The target is a DUF3077 domain-containing protein from Acinetobacter, or possibly one domain of it.

Target sequence: MPNQINKTAANHLEDAQVYLESLESVLLRLYTSYDQCDLSDDKAKAMLSVCEVLANGALEDIESASVKTKLYISAYIDLANGIVVTIDELSDFNLAKGHTAAAIHGLFLVAGQLKESLETAVYAVMKGGAA

Starting binder, a nanobody (VHH): QLQLVESGGGLVQAGGSLRLSCTASGFSKRMGWFRQGPGKEREFVASITVKVGYTYYADSVKGRFTISRDNAKNTLYLQMNSLKSEDTAVYYCAASLSFVRFLLADYGYWGKGTRVTVSS

Predicted starting complex, target first:
């Protein structure tokens, strides 16, 4: 049972990393297009919808991993949720205002940091299951 | 301040059906149902996102329970079919400002609960 549980949790965390890598790519393209003033509001909202789906995928995988391991990974859940909430709030408001490009760039950086931090969690889950 | 009021609990025969309702008085991002059976910890039943309506179910209720929302009435529902004695519990409506699906700690707003008893 322990090895099966740890592989399942590790697989969820690795799948979250795939979601976050894709999210990084879309956010970077959104940021560069926005920074160059080459992006309509309609296209920006469409790209944010894709970002929301990817961020939710990562959050759901991290959440699923949390119940399959005894390790405390609540900080990763909190950060993934923060990414989803931020994208959701940006999607609901006027995207032309003030600091939108900076917020998008910040999300790109945070998504990358979470992706990298999850590698530590993957190792911990695999090793924590060994008796 | 978000307020949640449940209704619809009662006594029902095994194999029967019951529909719970929860009226909300404010904004949230996800709503859900939790339950606490005799001598057990509170456990997740189902949740739904407020904006899009994506659902998630505990394995023990999949195929038997359906969560839904009426956006116009800001009312959450739980349709419970094929009820078993194991479904006997106090059912709580809950709401979250987060998108986390099923972790109890992420639901910050709770109703007082409605009692469901499933008789043999």
């Amino acid at each position: 049972m322990p090895n099966q549980i740890n592989k399942t949790a590790a697989n969820h965390l690795e799948d979250a990393q795939v979601y976050l890598e894709s999210l990084e790519s879309v956010l970077l393209r959104l940021y560069t297009s926005y920074d160059q003033c080459d992006l309509s509001d309609d296209k920006a909202k469409a790209m944010l919808s894709v970002c929301e789906v990817l961020a939710n995928g990562a959050l759901e995988d991290i959440e699923s991993a949390s119940v399959k391991t005894k390790l405390y990974i609540s900080a990763y859940i909190d950060l993934a949720n923060g990414i989803v909430v931020t994208i959701d709030e940006l999607s609901d408001f006027n995207l032309a205002k003030g600091h939108t490009a900076a917020a998008i760039h910040g999300l790109f950086l945070v998504a990358g940091q979470l992706k990298e931090s999850l590698e530590t969690a993957v190792y911990a889950v695999m090793k924590g299951g060994a008796a | 301040q978000l307020q949640l009021v449940e209704s619809g609990g009662g006594l029902v025969q095994a194999g029967g059906s019951l529909r719970l309702s929860c009226t909300a008085s404010g904004f949230s991002k996800r709503m859900g149902w939790f339950r606490q059976g005799p001598g057990k910890e509170r456990e997740f039943v189902a949740s739904i996102t407020v904006k899009v309506g994506y659902t998630y179910y505990a394995d023990s209720v999949k195929g038997r329970f359906t969560i839904s929302r009426d956006n116009a009435k800001n009312t959450l529902y739980l349709q419970m079919n094929s009820l078993k004695s194991e479904d006997t519990a106090v059912y709580y409506c809950a709401a979250s400002l987060s998108f986390v699906r099923f972790l109890l700690a992420d639901y910050g707003y709770w109703g007082k609960g409605t009692r469901v008893t499933v008789s043999s």

Residues are numbered sequentially along each chain, with no antibody numbering scheme. None of these binders has been made or assayed; all structures and outcomes are computed.

The site is a helical, largely acidic surface with exposed valines. The binder meets it mainly through its CDR3 loop, where F99 rests on target V84, V85 and D88, and residues 100 to 103 gather around target E63. Outside that loop, binder K29 forms salt bridges with target D88 and E89, and binder K51 with target D88 and D92. Each variant is built on the incumbent, the best design so far, and compared with it.

## Variant 1: position 102

The swap is F to Y at position 102. The phenylalanine lies against target E63 and V67, and its backbone hydrogen-bonds to E63. Applied to the incumbent, the swap is predicted to strongly disfavor binding. No reliable complex emerges, so the contacts cannot explain why one added hydroxyl costs so much. F102 stays.

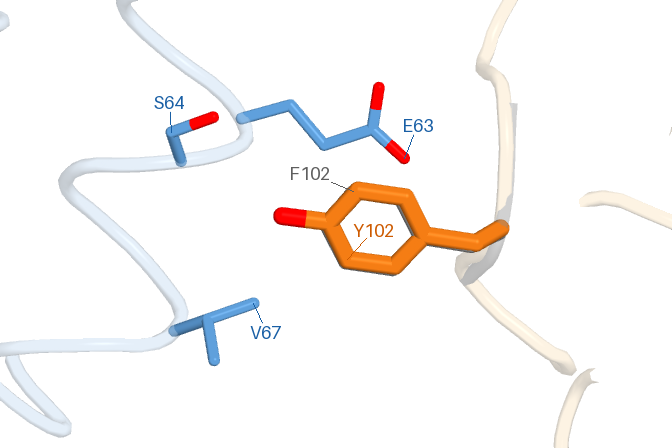
F to Y at position 102, with the old side chain in gray, the new one in orange, and target E63, S64 and V67 in blue. Only one of the repeated predictions is pictured each time, with dashes for its possible hydrogen bonds; only those that persist from model to model count as bonds in the text.

## Variant 2: position 99

F to L at position 99 replaces the ring that rests on target V84, V85 and D88, at a residue whose backbone bonds to target N81. In the prediction, this renders the binder far less potent at binding the target. The variant cannot be placed with confidence. Leucine is still hydrophobic, so the loss may come from its smaller size or branched shape. The swap is dropped.

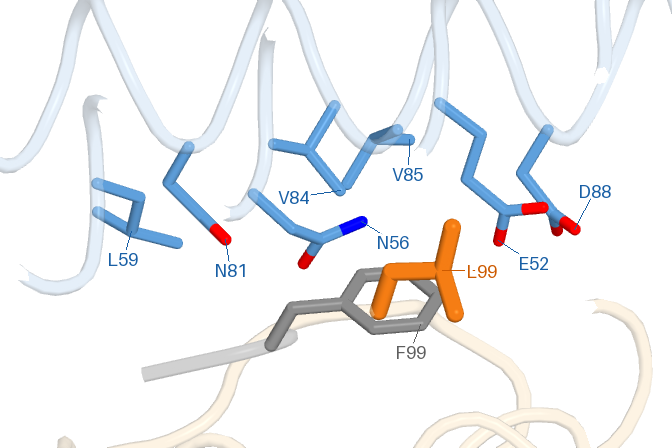
F to L at position 99, among target residues including N81, V84, V85 and D88.

## Variant 3: position 103

L to D at position 103 changes a residue that leans on target E63 and hydrogen-bonds to it through the backbone. With this swap, the binder likely ranks below the incumbent. Its bound position is uncertain, but trading a nonpolar contact for a carboxylate beside a glutamate could plausibly cost packing and add repulsion. L103 is retained.

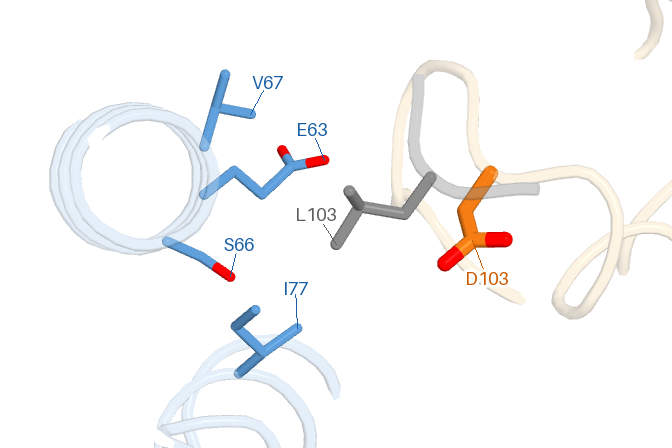
L to D at position 103, with target E63, S66, V67 and I77.

## Variant 4: position 99

The binder is altered by F to Y at position 99, adding a hydroxyl to the ring that covers target V84, V85 and D88. Its predicted grip on the target is thereby greatly loosened. There is no dependable pose to inspect. An aromatic ring alone seems insufficient, perhaps because the hydroxyl finds neither room nor a polar partner. The incumbent stands.

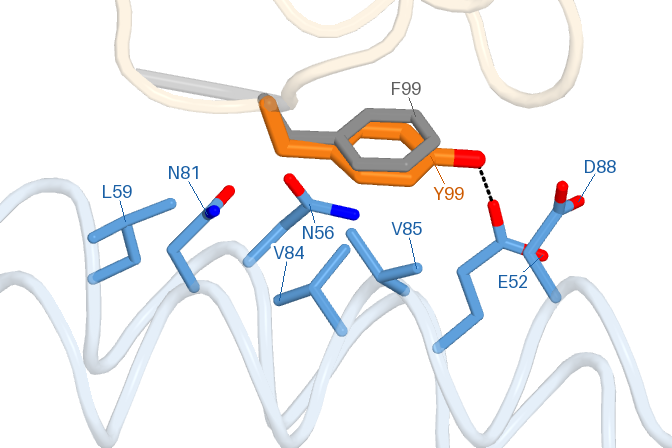
F to Y at position 99, with target residues including L59, N81, V84 and V85.

## Variant 5: position 97

L to F at position 97 enlarges a side chain that only grazes target V85. The swap is likely a wash. Phenylalanine makes the same marginal contact, which suggests that the extra bulk has little target surface to cover. L97 stays.

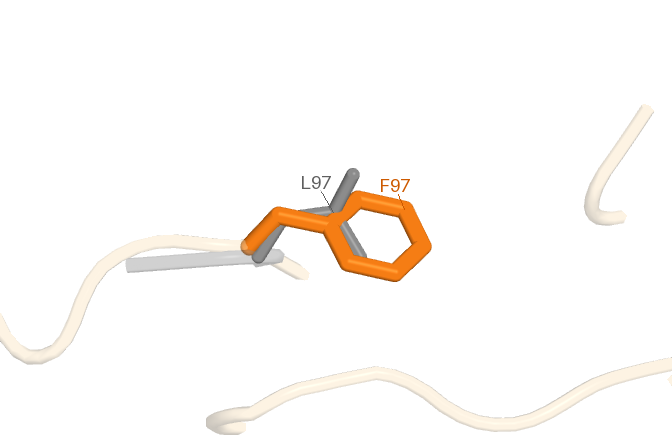
L to F at position 97, with no target residue near enough to be drawn.

## Variant 6: positions 29 and 102

Two swaps come together, K to R at position 29 and F to S at position 102. The lysine pairs with target D88 and E89, while the phenylalanine touches target E63 and V67. Applied to the incumbent, the pair is predicted to favor binding.

R29 keeps the salt bridge to target E89, gives up the one to D88 and settles against V85. S102 loses the ring's packing but keeps the backbone bond to target E63 and adds another hydrogen bond to it. Binder L103 loses its own backbone bond to E63. Either the arginine's packing or the serine's hydroxyl could account for the gain, and their effects cannot be separated. Both carry forward in the new incumbent.

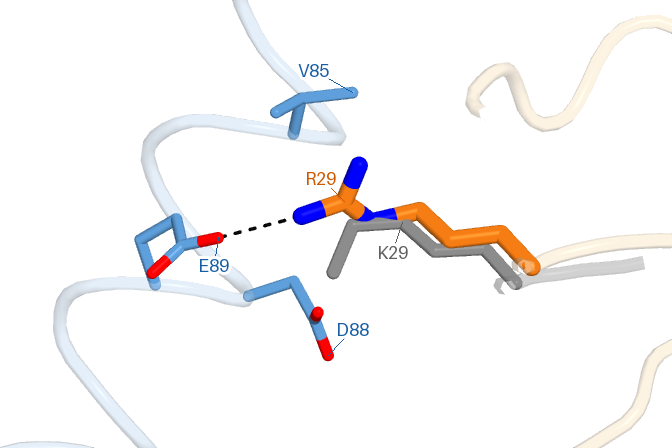
K to R at position 29, with target V85, D88 and E89.

## Variant 7: position 98

S to I at position 98 replaces a small residue that just brushes target N81. As modelled, this renders the binder much less potent at binding the target, and no trustworthy pose remains. So faint a contact does not explain the loss, though a bulky, beta-branched side chain might distort the loop next to binder F99. S98 is kept.

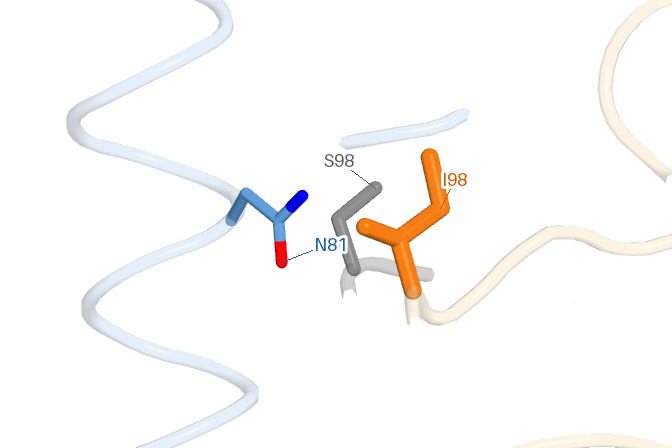
S to I at position 98, with target N81.

## Variant 8: positions 29 and 99

This variant combines R to S at position 29 with F to M at position 99. The arginine touches target V85 and pairs with E89, and the ring lies on target V84, V85 and D88. With these swaps, the binder likely ranks far below the incumbent. The complex is too uncertain to read. Losing the salt bridge, exchanging a rigid ring for a flexible chain, or both could be responsible. Neither swap is kept.

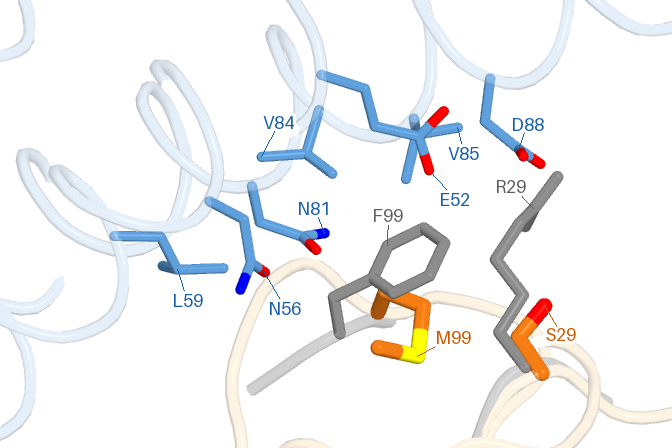
The variant with F to M at position 99 and R to S at position 29, laid onto the earlier design's pose, with target residues including V84, V85 and D88.

## Variant 9: positions 99 and 102

The binder is altered by F to L at position 99 and S to G at position 102, removing the ring on target V84 and V85 and the hydroxyl by target E63. Its computed grip is thereby loosened sharply, leaving no convincing placement. Leucine at 99 is very costly alone in variant 2 and may be enough to explain this, so the glycine's effect is unknown. Both swaps are discarded.

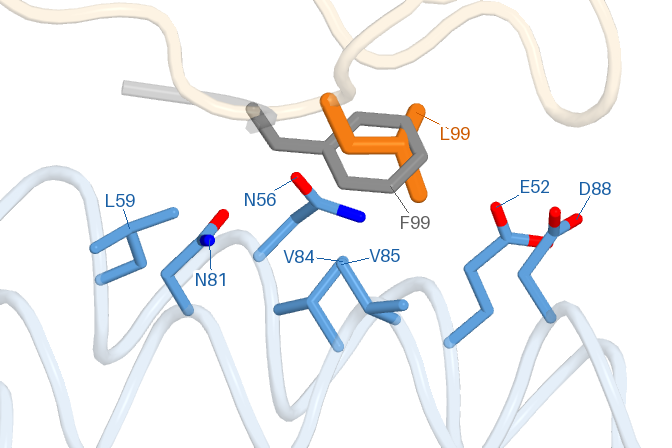
F to L at position 99, near target residues including N81, V84 and V85.

## Variant 10: position 99

F to G at position 99 removes the whole side chain that meets target V84, V85 and D88. This is likely a major setback. No reliable pose results. Glycine could in principle still make the backbone bond to target N81, so lost packing or a more flexible loop is the probable cause. F99 remains.

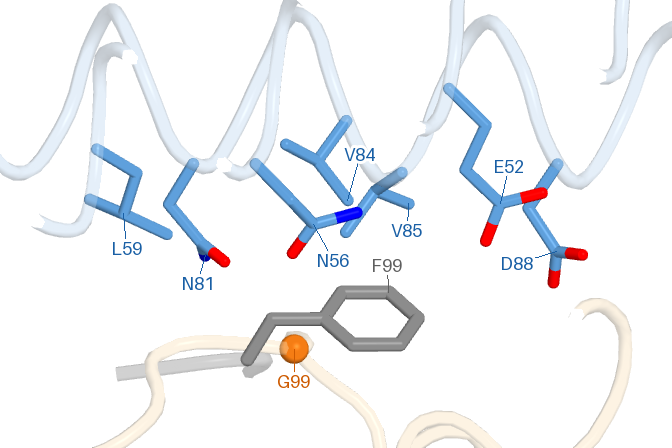
F to G at position 99, with target N81, V84, V85 and D88 among the residues drawn.

## Variant 11: position 101

The swap is R to F at position 101. The arginine lies along target E60 and E63, makes a salt bridge and a backbone hydrogen bond with E63, and also bonds to target S64 and the backbone of E60. Applied to the incumbent, the swap is expected to disfavor binding heavily. The new contacts are uncertain, but a phenyl ring has neither the charge nor the hydrogen-bond donors that seem to suit this patch. R101 stays.

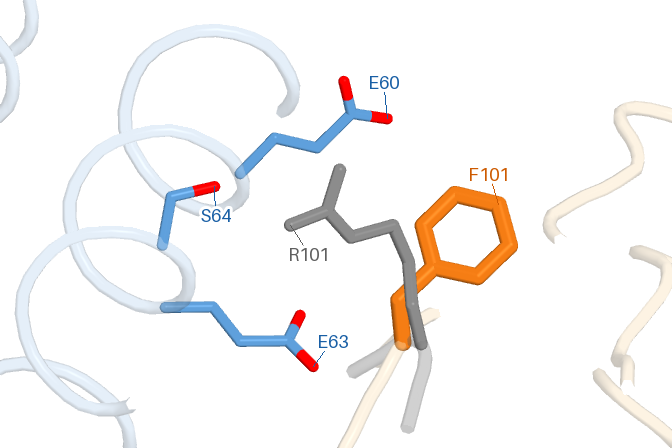
R to F at position 101, laid onto the earlier design's pose, with target E60, E63 and S64.

## Variant 12: positions 97 and 99

L to F at position 97 accompanies F to N at position 99. The leucine skims target V85, while the original ring sits against target V84, V85 and D88. Together the swaps are predicted to render the binder far less potent at binding the target, with no credible complex. Since the swap at 97 is neutral alone in variant 5, suspicion falls on the small, polar asparagine, a poor match for valines. The incumbent is unchanged.

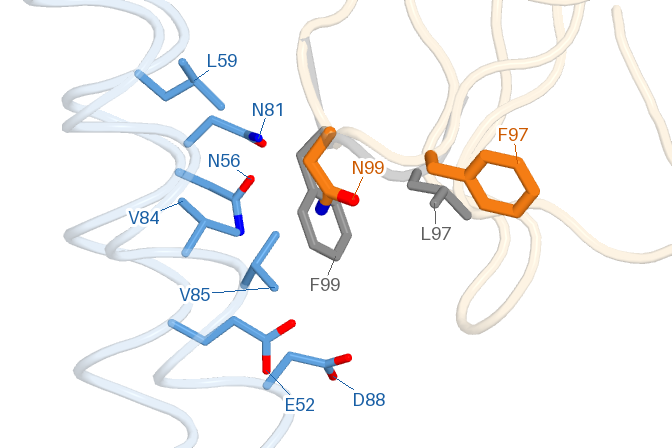
F to N at position 99 and L to F at position 97, with target residues including V84, V85 and D88.

## Variant 13: position 102

S to D at position 102 replaces the serine that hydrogen-bonds to target E63 through both side chain and backbone. With this swap, the binder likely ranks far below the incumbent. Its placement is unresolved. One possibility is that aspartate's short side chain holds a negative charge near E63 while offering little packing in return. The swap is not kept.

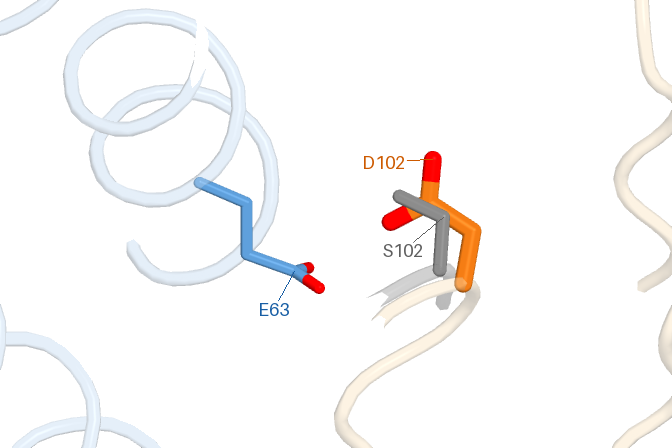
S to D at position 102, beside target E63.

## Variant 14: position 106

The binder is altered by D to Y at position 106, where the aspartate sits close to the like-charged target D78. Its predicted grip is thereby tightened. Y106 rests against target I77 and hydrogen-bonds to D78. The gain probably reflects some mix of relieved repulsion and these new contacts, as tyrosine suits both a nonpolar neighbor and an acidic one. This variant becomes the incumbent.

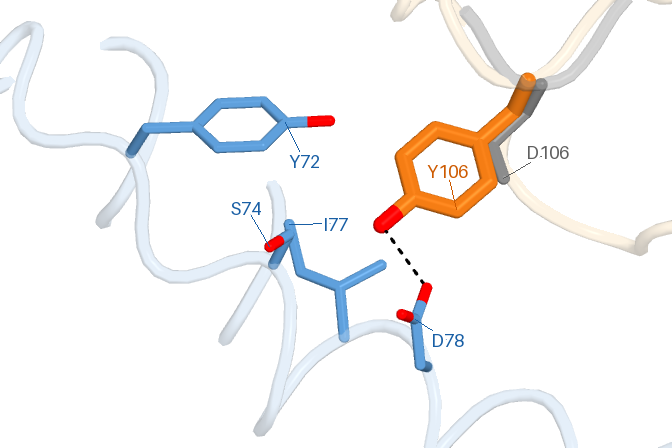
D to Y at position 106, with target Y72, S74, I77 and D78.

## Variant 15: position 102

S to E at position 102 replaces the serine hydrogen-bonded to target E63. The swap is likely a large improvement. E102 keeps the backbone bond to E63 and reaches target V67, and binder L103 regains its backbone bond to E63.

The new carboxylate is also close to that of target E63, which would ordinarily be a cost. Glutamate's extra methylene may let it gain enough packing and backbone bonding to outweigh the repulsion where aspartate cannot. That reading is tentative, since the two acids are tried with different residues at binder position 106. E102 joins the incumbent.

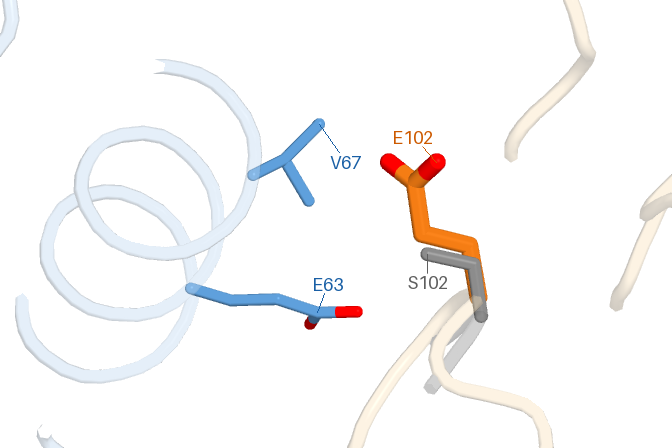
S to E at position 102, with target E63 and V67.

## Variant 16: position 101

R to N at position 101 shortens and neutralizes the side chain that engages target E60, E63 and S64. Applied to the incumbent, it strongly disfavors predicted binding. N101 still touches and hydrogen-bonds to E63, and binder Y56 now meets target E60, but the salt bridge and the arginine's links to E60 and S64 are gone. Polarity apparently cannot stand in for reach and charge. The swap is dropped.

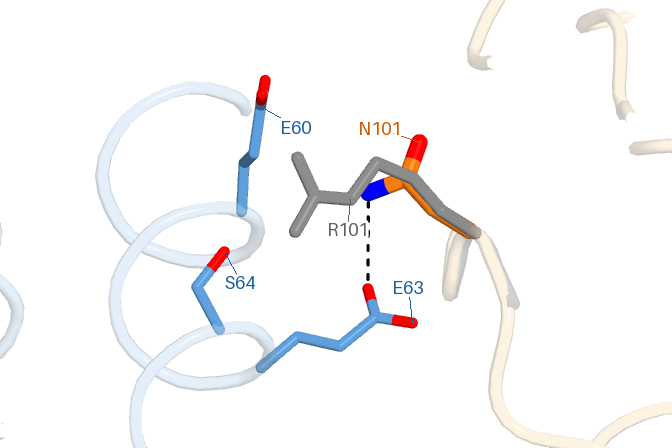
R to N at position 101, with target E60, E63 and S64.

## Variant 17: position 101

R to L at position 101 puts a nonpolar side chain where arginine meets target E60, E63 and S64. By computation, this renders the binder less potent at binding the target. L101 lies against target L59, E60 and E63 and keeps the backbone bond to E63, but makes no polar side-chain contacts.

Elsewhere, binder K51 gains a hydrogen bond to the backbone of target D88, binder Y56 touches target E60, and binder V100 trades its contact with target E63 for N81. Leucine's packing may explain why the loss is smaller than with asparagine, though phenylalanine's result suggests that shape matters too. R101 is retained.

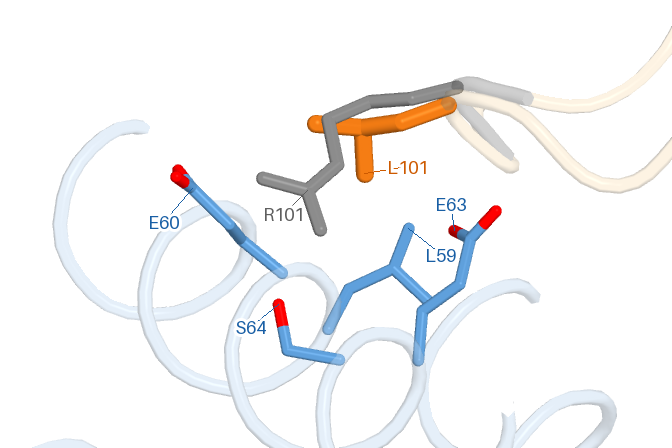
R to L at position 101, with target L59, E60, E63 and S64.

## Variant 18: position 106

Y to N at position 106 replaces the tyrosine that rests on target I77 and bonds to target D78. This is likely a severe setback, and the binder has no well-defined position on the target. Asparagine is also uncharged, so tyrosine's value probably includes its ring and reach as well as its neutrality. Y106 stays.

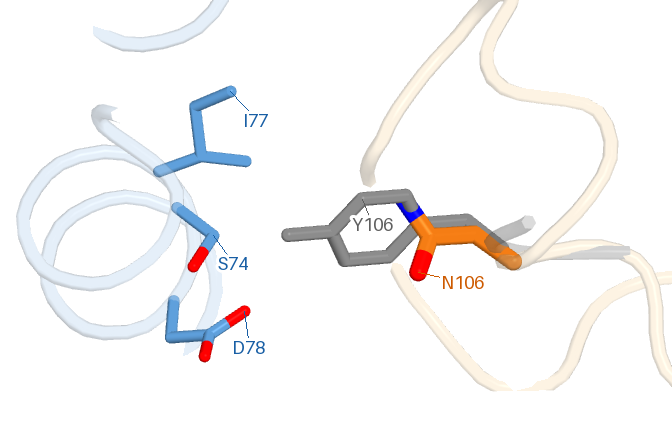
Y to N at position 106, laid onto the earlier design's pose, with target S74, I77 and D78.

## The final design

The best design is variant 15, which is predicted to bind far better than the start and has a confidently modelled interface. Its net swaps are K to R at position 29, F to E at position 102 and D to Y at position 106.

Final sequence: QLQLVESGGGLVQAGGSLRLSCTASGFSRRMGWFRQGPGKEREFVASITVKVGYTYYADSVKGRFTISRDNAKNTLYLQMNSLKSEDTAVYYCAASLSFVRELLAYYGYWGKGTRVTVSS

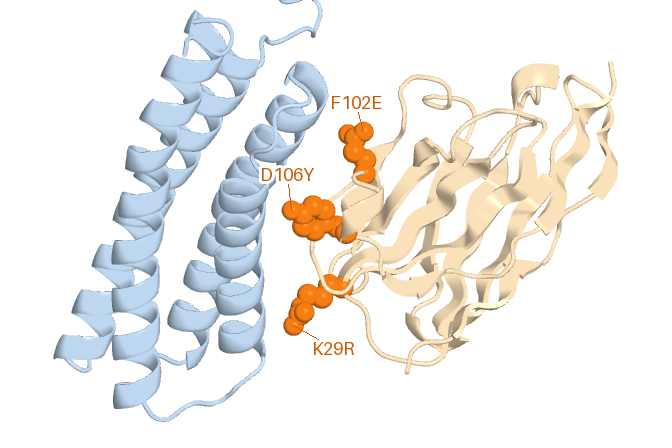
The final complex, with the target in pale blue, the binder in pale orange and the side chains that differ from the start as orange spheres.

## What the target wants

The predictions favor a binder anchored by F99 and R101. Position 99 calls for phenylalanine against target V84 and V85: leucine, tyrosine and glycine each fare far worse, as do the double swaps containing methionine or asparagine. Position 101 calls for arginine's length, charge and hydrogen-bond donors across target E60, E63 and S64.

The backbone of binder residues 101 to 103 bonds to target E63, with glutamate favored at 102, where it reaches target V67, and leucine preferred to aspartate at 103. Tyrosine at 106 serves both target I77 and D78. Binder R29 and K51 supply positive charge to target D88, E89 and D92, though neither is varied alone.

Beyond replacing either anchor, the predictions argue against isoleucine at 98, tyrosine at 102, asparagine at 106, and aspartate at 102, 103 or 106. On this acidic surface they generally favor positive charges and hydrogen-bond donors that also pack well, and they accept a nearby negative charge where the side chain appears long enough to make compensating contacts.